# Substitutions in a minibinder against an ArsR-type helix-turn-helix protein

The binder covers a largely helical surface of the target, an HTH arsR-type domain-containing protein. The surface combines nonpolar side chains from helices near both ends of the chain, bordered by charged residues. The 92-residue binder has three helices and initially engages through the first and third.

Target sequence: MRAVQAAKIFAAMASEPRLKILAYLSKSTMTAGEIAERFDMAKPSLSKHLSILENAGLISSVKKGKFIHYSIVEEHIVNSLDGYLQEVCPTRKPLREESAAKAKSDVED

Starting binder sequence: DEEDEEFRRNLEEAKAFLANIIEILEKIINDEEISDEKLMKLYKEVRKLKEELFAIFKEAKDKEDLEKKLEEKRKDIKKFFRLLLKVIKLLN

Computed backbone of the complex, before any changes:
Amino acid sequence: MRAVQAAKIFAAMASEPRLKILAYLSKSTMTAGEIAERFDMAKPSLSKHLSILENAGLISSVKKGKFIHYSIVEEHIVNSLDGYLQEVCPTRKPLREESAAKAKSDVED
Amino acid sequence: DEEDEEFRRNLEEAKAFLANIIEILEKIINDEEISDEKLMKLYKEVRKLKEELFAIFKEAKDKEDLEKKLEEKRKDIKKFFRLLLKVIKLLN
């Protein structure tokens, strides 16, 4: 599960235009129009990149009036990549997963 | 077995990401002729940490040894991702 999520994040970040979009969104929340103005990019291409970034959880969107405002999710990027390295190196994963699974089992009983 | 195959896949994906992200950052820096001192300092630290991680990947004898080495570097790995994000923030 986390390996599939991390691969999504890796693919989303390994793109020159998407890294630049993340750079702009790290400075402020923006609409697609505002981003398009900075990149001189056709809106269909920008929409595809924003969809890829949002599907990976690297950005989020909120509708404010007529417009959708996009924001970077910085903590998700760092935490997901750190969690992925724990998945690659599972010395600590069984203890966490075991505790969560046990707590869930106890609740269901 | 399946856990060893999943481990190898995850490791190869991590290695590919580290190589790819560094190549993309270098391309942007070179293409846009970026010379900002703060960005270049952070980028150098990111490259150094990436090289340290690759050395671990190369030196590890098996899955258990790799896990031990990565756990010893956990703080540096967290630092790598935080610095990577800072470099990304300075690209524009």

All structures and binding outcomes here come from computation, not experiment. Each candidate is compared with the parent sequence, the best design up to that point. Residues belong to the binder unless assigned to the target.

## I24→L/E67→P/L84→F

I24 packs against target A14, S15, E16 and L19, E67 meets target C89 and P90, and L84 grazes target M13. The candidate is far inferior by the score and yields no reliable complex. Proline may disrupt helix 3, or leucine may fit poorly at 24.

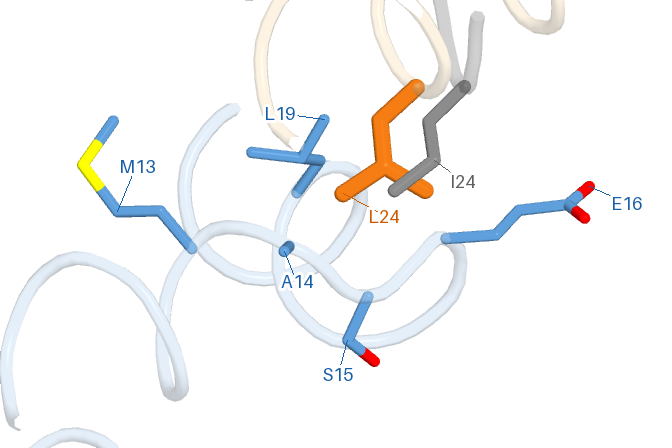
I24→L on the parent pose near target A14, S15, E16 and L19, with the old side chain gray, the new one orange and target residues blue. Here and below, any dashes link polar atoms that lie close in one sampled model; only those that persist from model to model count as bonds in the text.

## I21→L/N92→L

I21 contacts target M13 and L19, while N92 makes a backbone hydrogen bond with target K27. The pair is computed to be unfavorable, and its placement is uncertain. Leucine moves the side-chain branch at 21 and removes a polar group at 92, and either could matter.

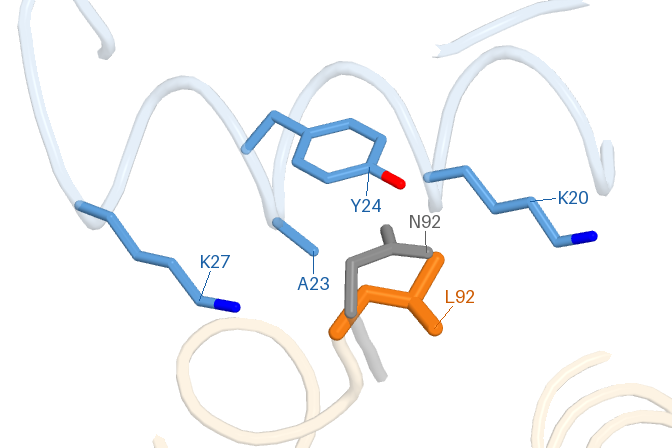
N92→L beside target A23, Y24 and K27.

## K27→W/K68→E/R82→Q/L91→I

K27 forms a salt bridge with target E16, and K68 has no stable contact. R82 brushes target V78, as L91 does target L19 and A23. By the score, the result is much inferior, with no dependable binding mode. Tryptophan may be too bulky at this polar edge, but the four effects cannot be separated.

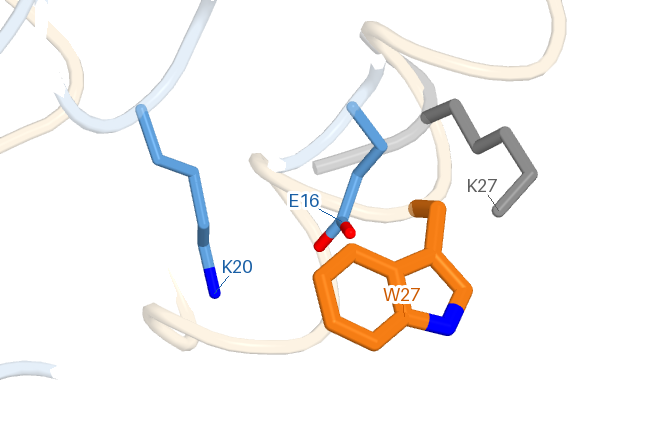
K27→W with target E16 and K20.

## L66→F/E67→K

L66 makes no consistent target contact, whereas E67 lies against target C89 and P90. This combination is superior by the score and becomes the parent sequence.

F66 reaches target V88, and K67 only skims target Q86. Elsewhere, N92 gains a hydrogen bond to the backbone of target A23, while N10 loses one to target Y84. The larger ring plausibly adds nonpolar burial, although lysine may also contribute.

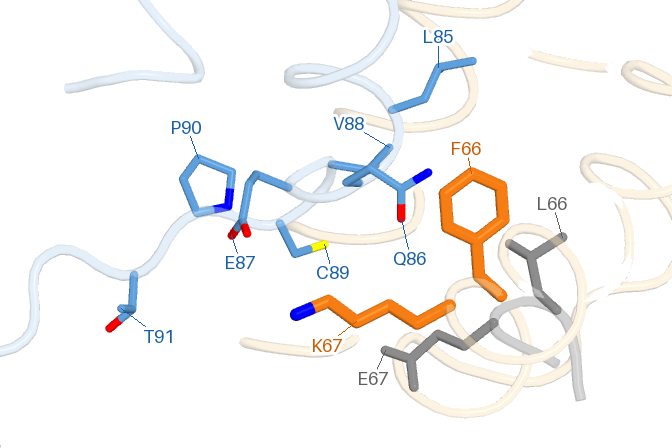
L66→F/E67→K near target Q86, V88, C89 and P90.

## L53→M/R74→Q/L85→Y

L53 rests on target L85, and R74 lightly touches target D82 and Q86. Binder L85 packs against target E74, I77 and V78. The substitutions are computed to be unfavorable.

M53 and Q74 keep no lasting contact. Y85 gains target I72 and a hydrogen bond to target E74 but gives up target V78, and N92 leaves target A23. The new bond apparently fails to repay the lost packing.

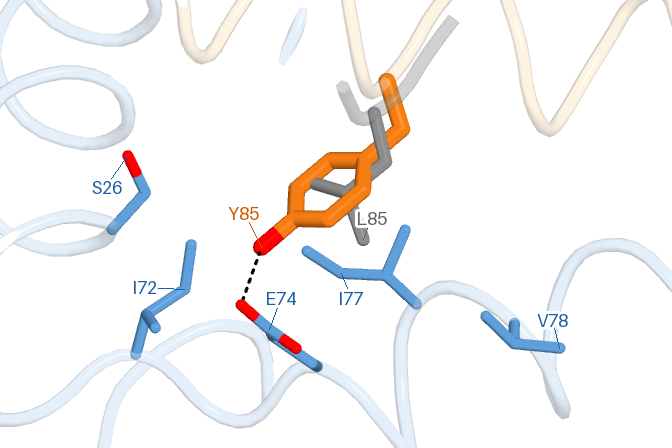
L85→Y among target I72, E74, I77 and V78.

## I28→V/L85→M/I88→T/L91→K

I28 contacts target E16 and K20, and L85 sits on target E74, I77 and V78. I88 packs against target L19, while L91 grazes target L19 and A23. The candidate proves markedly inferior by the score and cannot be placed with confidence. Polar threonine and charged lysine probably suit the nonpolar patch around target L19 poorly.

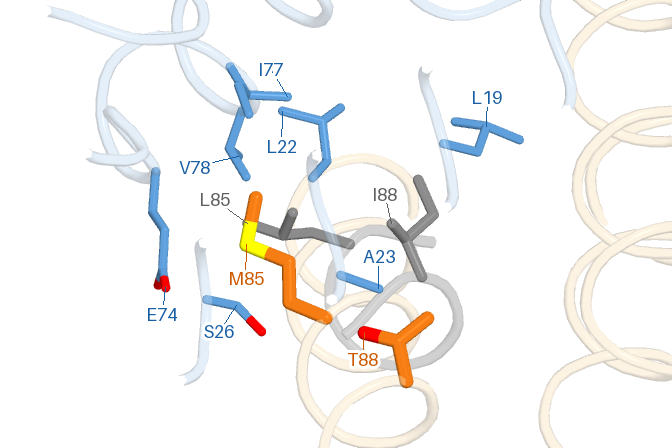
L85→M/I88→T on the parent pose, with target L19, A23, I77 and V78.

## N20→R/I21→A/L25→E

N20 has marginal contact with target A14, I21 covers target M13 and A14, and L25 meets target L19. The set is computed to be strongly unfavorable, and no credible pose emerges. Alanine likely leaves a cavity, while glutamate brings a charge against leucine, where it would be costly to bury.

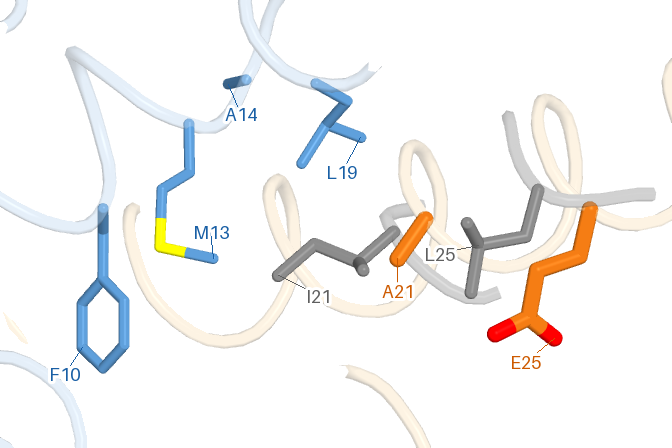
I21→A/L25→E facing target M13, A14 and L19.

## F17→A/K27→H

F17 lies across target A7, F10 and A11, and K27 pairs with target E16. The score is essentially unchanged, so the parent sequence stays. A17 keeps only target F10, and H27 loses the salt bridge. Neither the ring nor this ion pair appears essential.

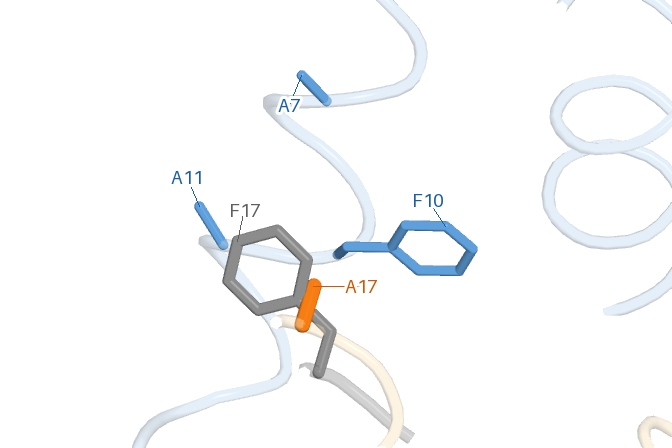
F17→A beside target A7, F10 and A11.

## E6→K/E13→K/L18→R/I24→L

E6 skims target P90, E13 has no persistent contact, and L18 packs against target F10. I24 occupies its site on target A14, S15, E16 and L19. Together the changes are far inferior by the score, leaving the complex unresolved.

I24→L now features in two large losses, suggesting a shape preference, but it is never tested alone. Arginine beside target F10 or the two charge reversals could also be responsible.

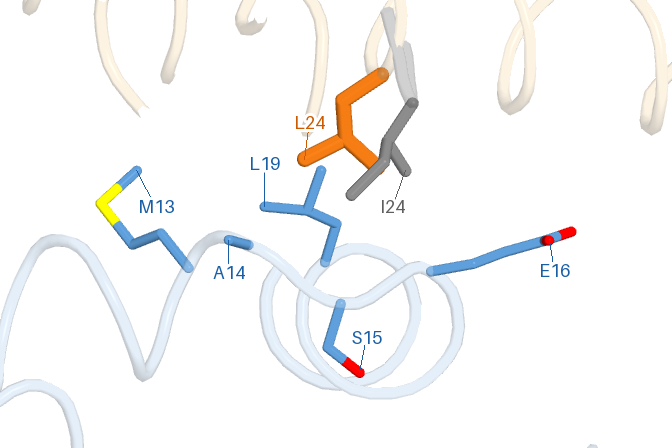
I24→L on the parent pose, with target A14, S15, E16 and L19.

## N10→A/F17→E/L18→A

N10 touches target V88 and hydrogen-bonds to its backbone. F17 covers target A7, F10 and A11, and L18 adjoins target F10. The three substitutions are computed to be favorable and are carried forward.

A10 now meets target A3 and V4, E17 retains target F10 and A11, and A18 just reaches target F10. Binder A14 gains target A7, while F66 loses target V88. Less bulk may let helix 1 settle against the target's alanine-rich first helix.

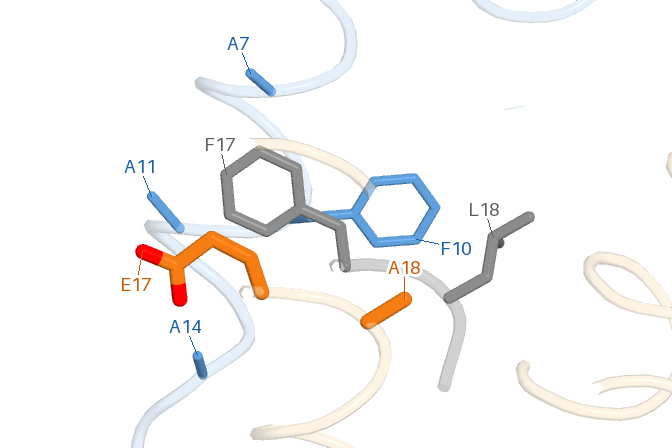
F17→E/L18→A near target A7, F10 and A11.

## E17→M/I21→V/E32→Y

E17 contacts target F10 and A11, and I21 spans target F10, M13, A14 and L19. E32 forms a salt bridge with target K20. The score rates this candidate inferior.

M17 keeps the same partners, and V21 drops target L19. Y32 packs against target K20 and hydrogen-bonds to target E16. Losing the salt bridge is a possible cause, though it is not isolated.

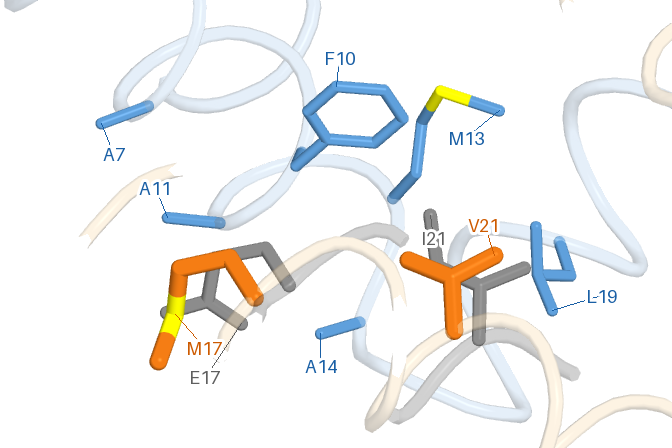
E17→M/I21→V with target F10, A11, M13 and L19.

## I21→V/V46→L/K63→E/E71→K

I21 again starts against target F10, M13, A14 and L19. V46 and K63 lack stable target contacts, and E71 touches target C89. The candidate is superior by the score, and all four substitutions enter the parent sequence.

V21 releases target L19, L46 and E63 remain off the interface, and K71 keeps target C89 despite approaching the like charge of target R92. Elsewhere, L84 gains target F10 and F81 gains target I77, while K89 loses its salt bridge to target E74. The benefit may come indirectly, through adjusted helix packing.

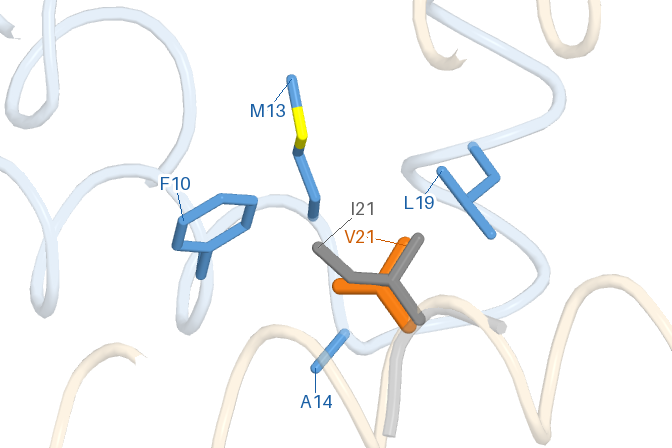
I21→V near target F10, M13, A14 and L19.

## A10→E/V21→I/L46→V

A10 sits on target A3 and V4, V21 on target F10, M13 and A14, and L46 has no regular target partner. The computed effect is neutral, and the parent sequence is retained.

E10 keeps both contacts, I21 recovers target L19, and V46 still makes none. Reversing two substitutions at no net cost suggests that the preceding gain owes more to positions 63 and 71, unless E10 compensates.

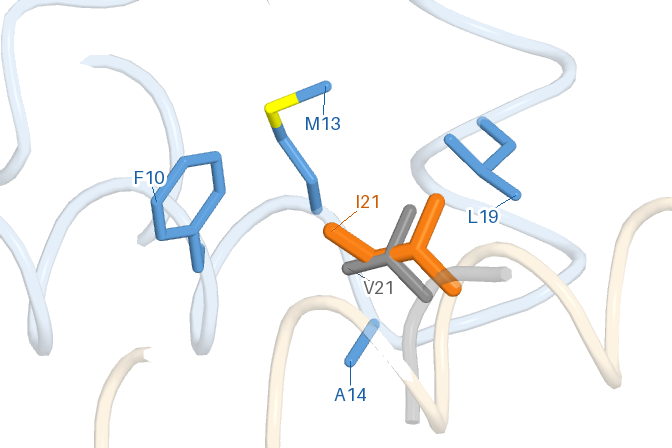
V21→I with target F10, M13, A14 and L19.

## E2→P/Y43→F

Neither E2 nor Y43 consistently touches the target. Replacing them is computed to be favorable, giving a new parent sequence.

P2 and F43 also stay off the interface. F7 gains target A3, L11 gains target L81, and F81 trades target L81 for target V78. Proline can suit the start of a helix and phenylalanine a nonpolar core, but the contacts do not establish a cause.

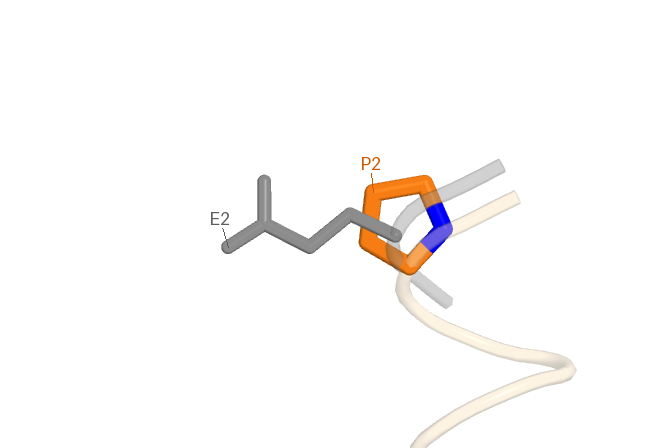
E2→P, with no target residue close enough to draw.

## N20→K/I77→V

N20 grazes target A14, and binder I77 packs against target L81. The candidate is level with the parent sequence by the score and is not adopted. K20 and V77 preserve those contacts, suggesting tolerance for a charge at 20 and a smaller side chain at 77.

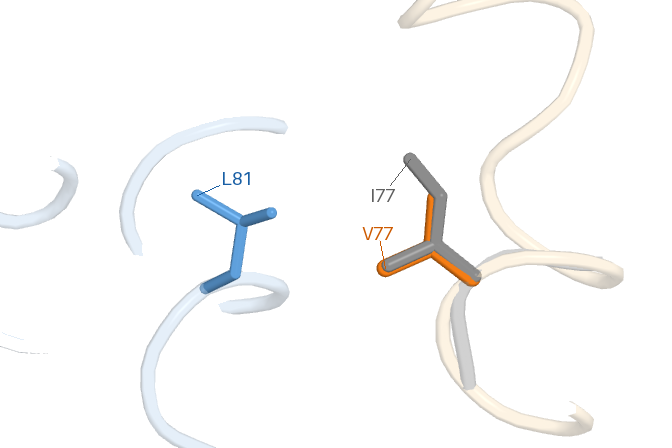
I77→V beside target L81, with the old binder superposed on the new pose.

## E64→L/F81→I

E64 has no sustained target contact, while F81 packs against target F10, I77 and V78. The score shows no appreciable difference, and the parent sequence stands. L64 remains off the interface, and I81 contacts target V78 and L81. Other nonpolar contacts rearrange, possibly offsetting the loss of the ring.

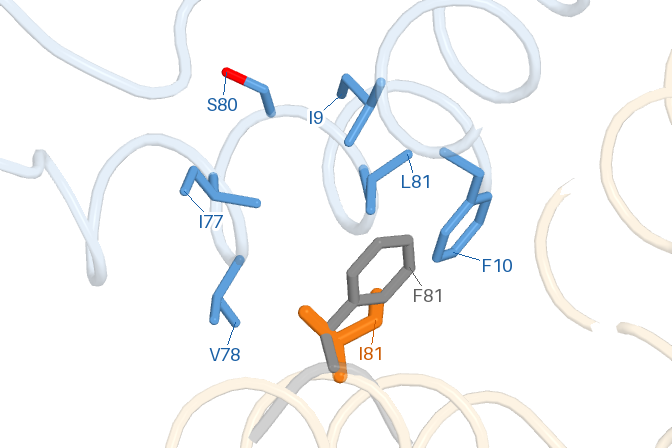
F81→I among target F10, I77, V78 and L81.

## Resulting design and target preferences

The best design is the E2→P/Y43→F candidate, which also carries N10→A/F17→E/L18→A/I21→V/V46→L/K63→E/L66→F/E67→K/E71→K. It is far superior to the start by the score, and its interface is predicted with confidence.

Final binder sequence: DPEDEEFRRALEEAKAEAANVIEILEKIINDEEISDEKLMKLFKELRKLKEELFAIFKEAKDEEDFKKKLKEKRKDIKKFFRLLLKVIKLLN

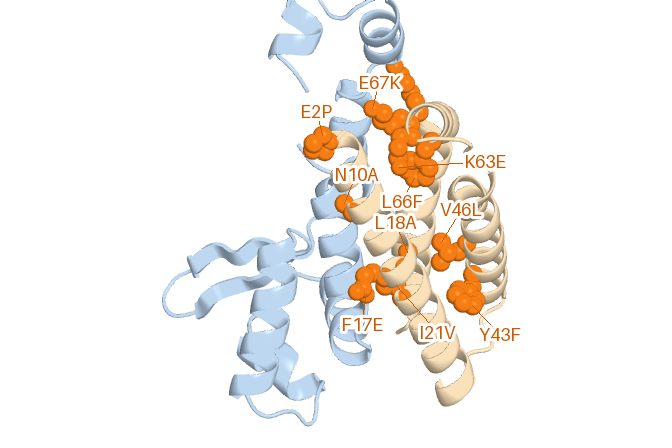
The final complex, with the target pale blue, the binder pale orange and side chains that differ from the start as orange spheres.

The predictions favor a nonpolar center over target F10, M13, A14 and L19, supplied by V21, I24, L25, I28, L84 and I88. Position 21 accepts valine or isoleucine, both branched next to the backbone. A second patch, target I77, V78, L81 and L85, takes hydrophobic residues at binder positions 70, 77, 81 and 85, and position 81 need not be aromatic.

Along the target's first helix, alanine at 10, 14 and 18 and glutamate at 17 fit the favored arrangement, with glutamate also tolerated at 10. At the rim, modelled salt bridges join E32 to target K20, R74 to target D82 and K89 to target E74.

The predictions argue against polar or charged residues at 25, 88 and 91, leucine or alanine at 21, leucine at 24, tyrosine or methionine at 85, and proline within helix 3. Each caution rests on combined substitutions, so the most consistent lesson is to preserve the shape and nonpolar character of the surface facing target M13 and L19.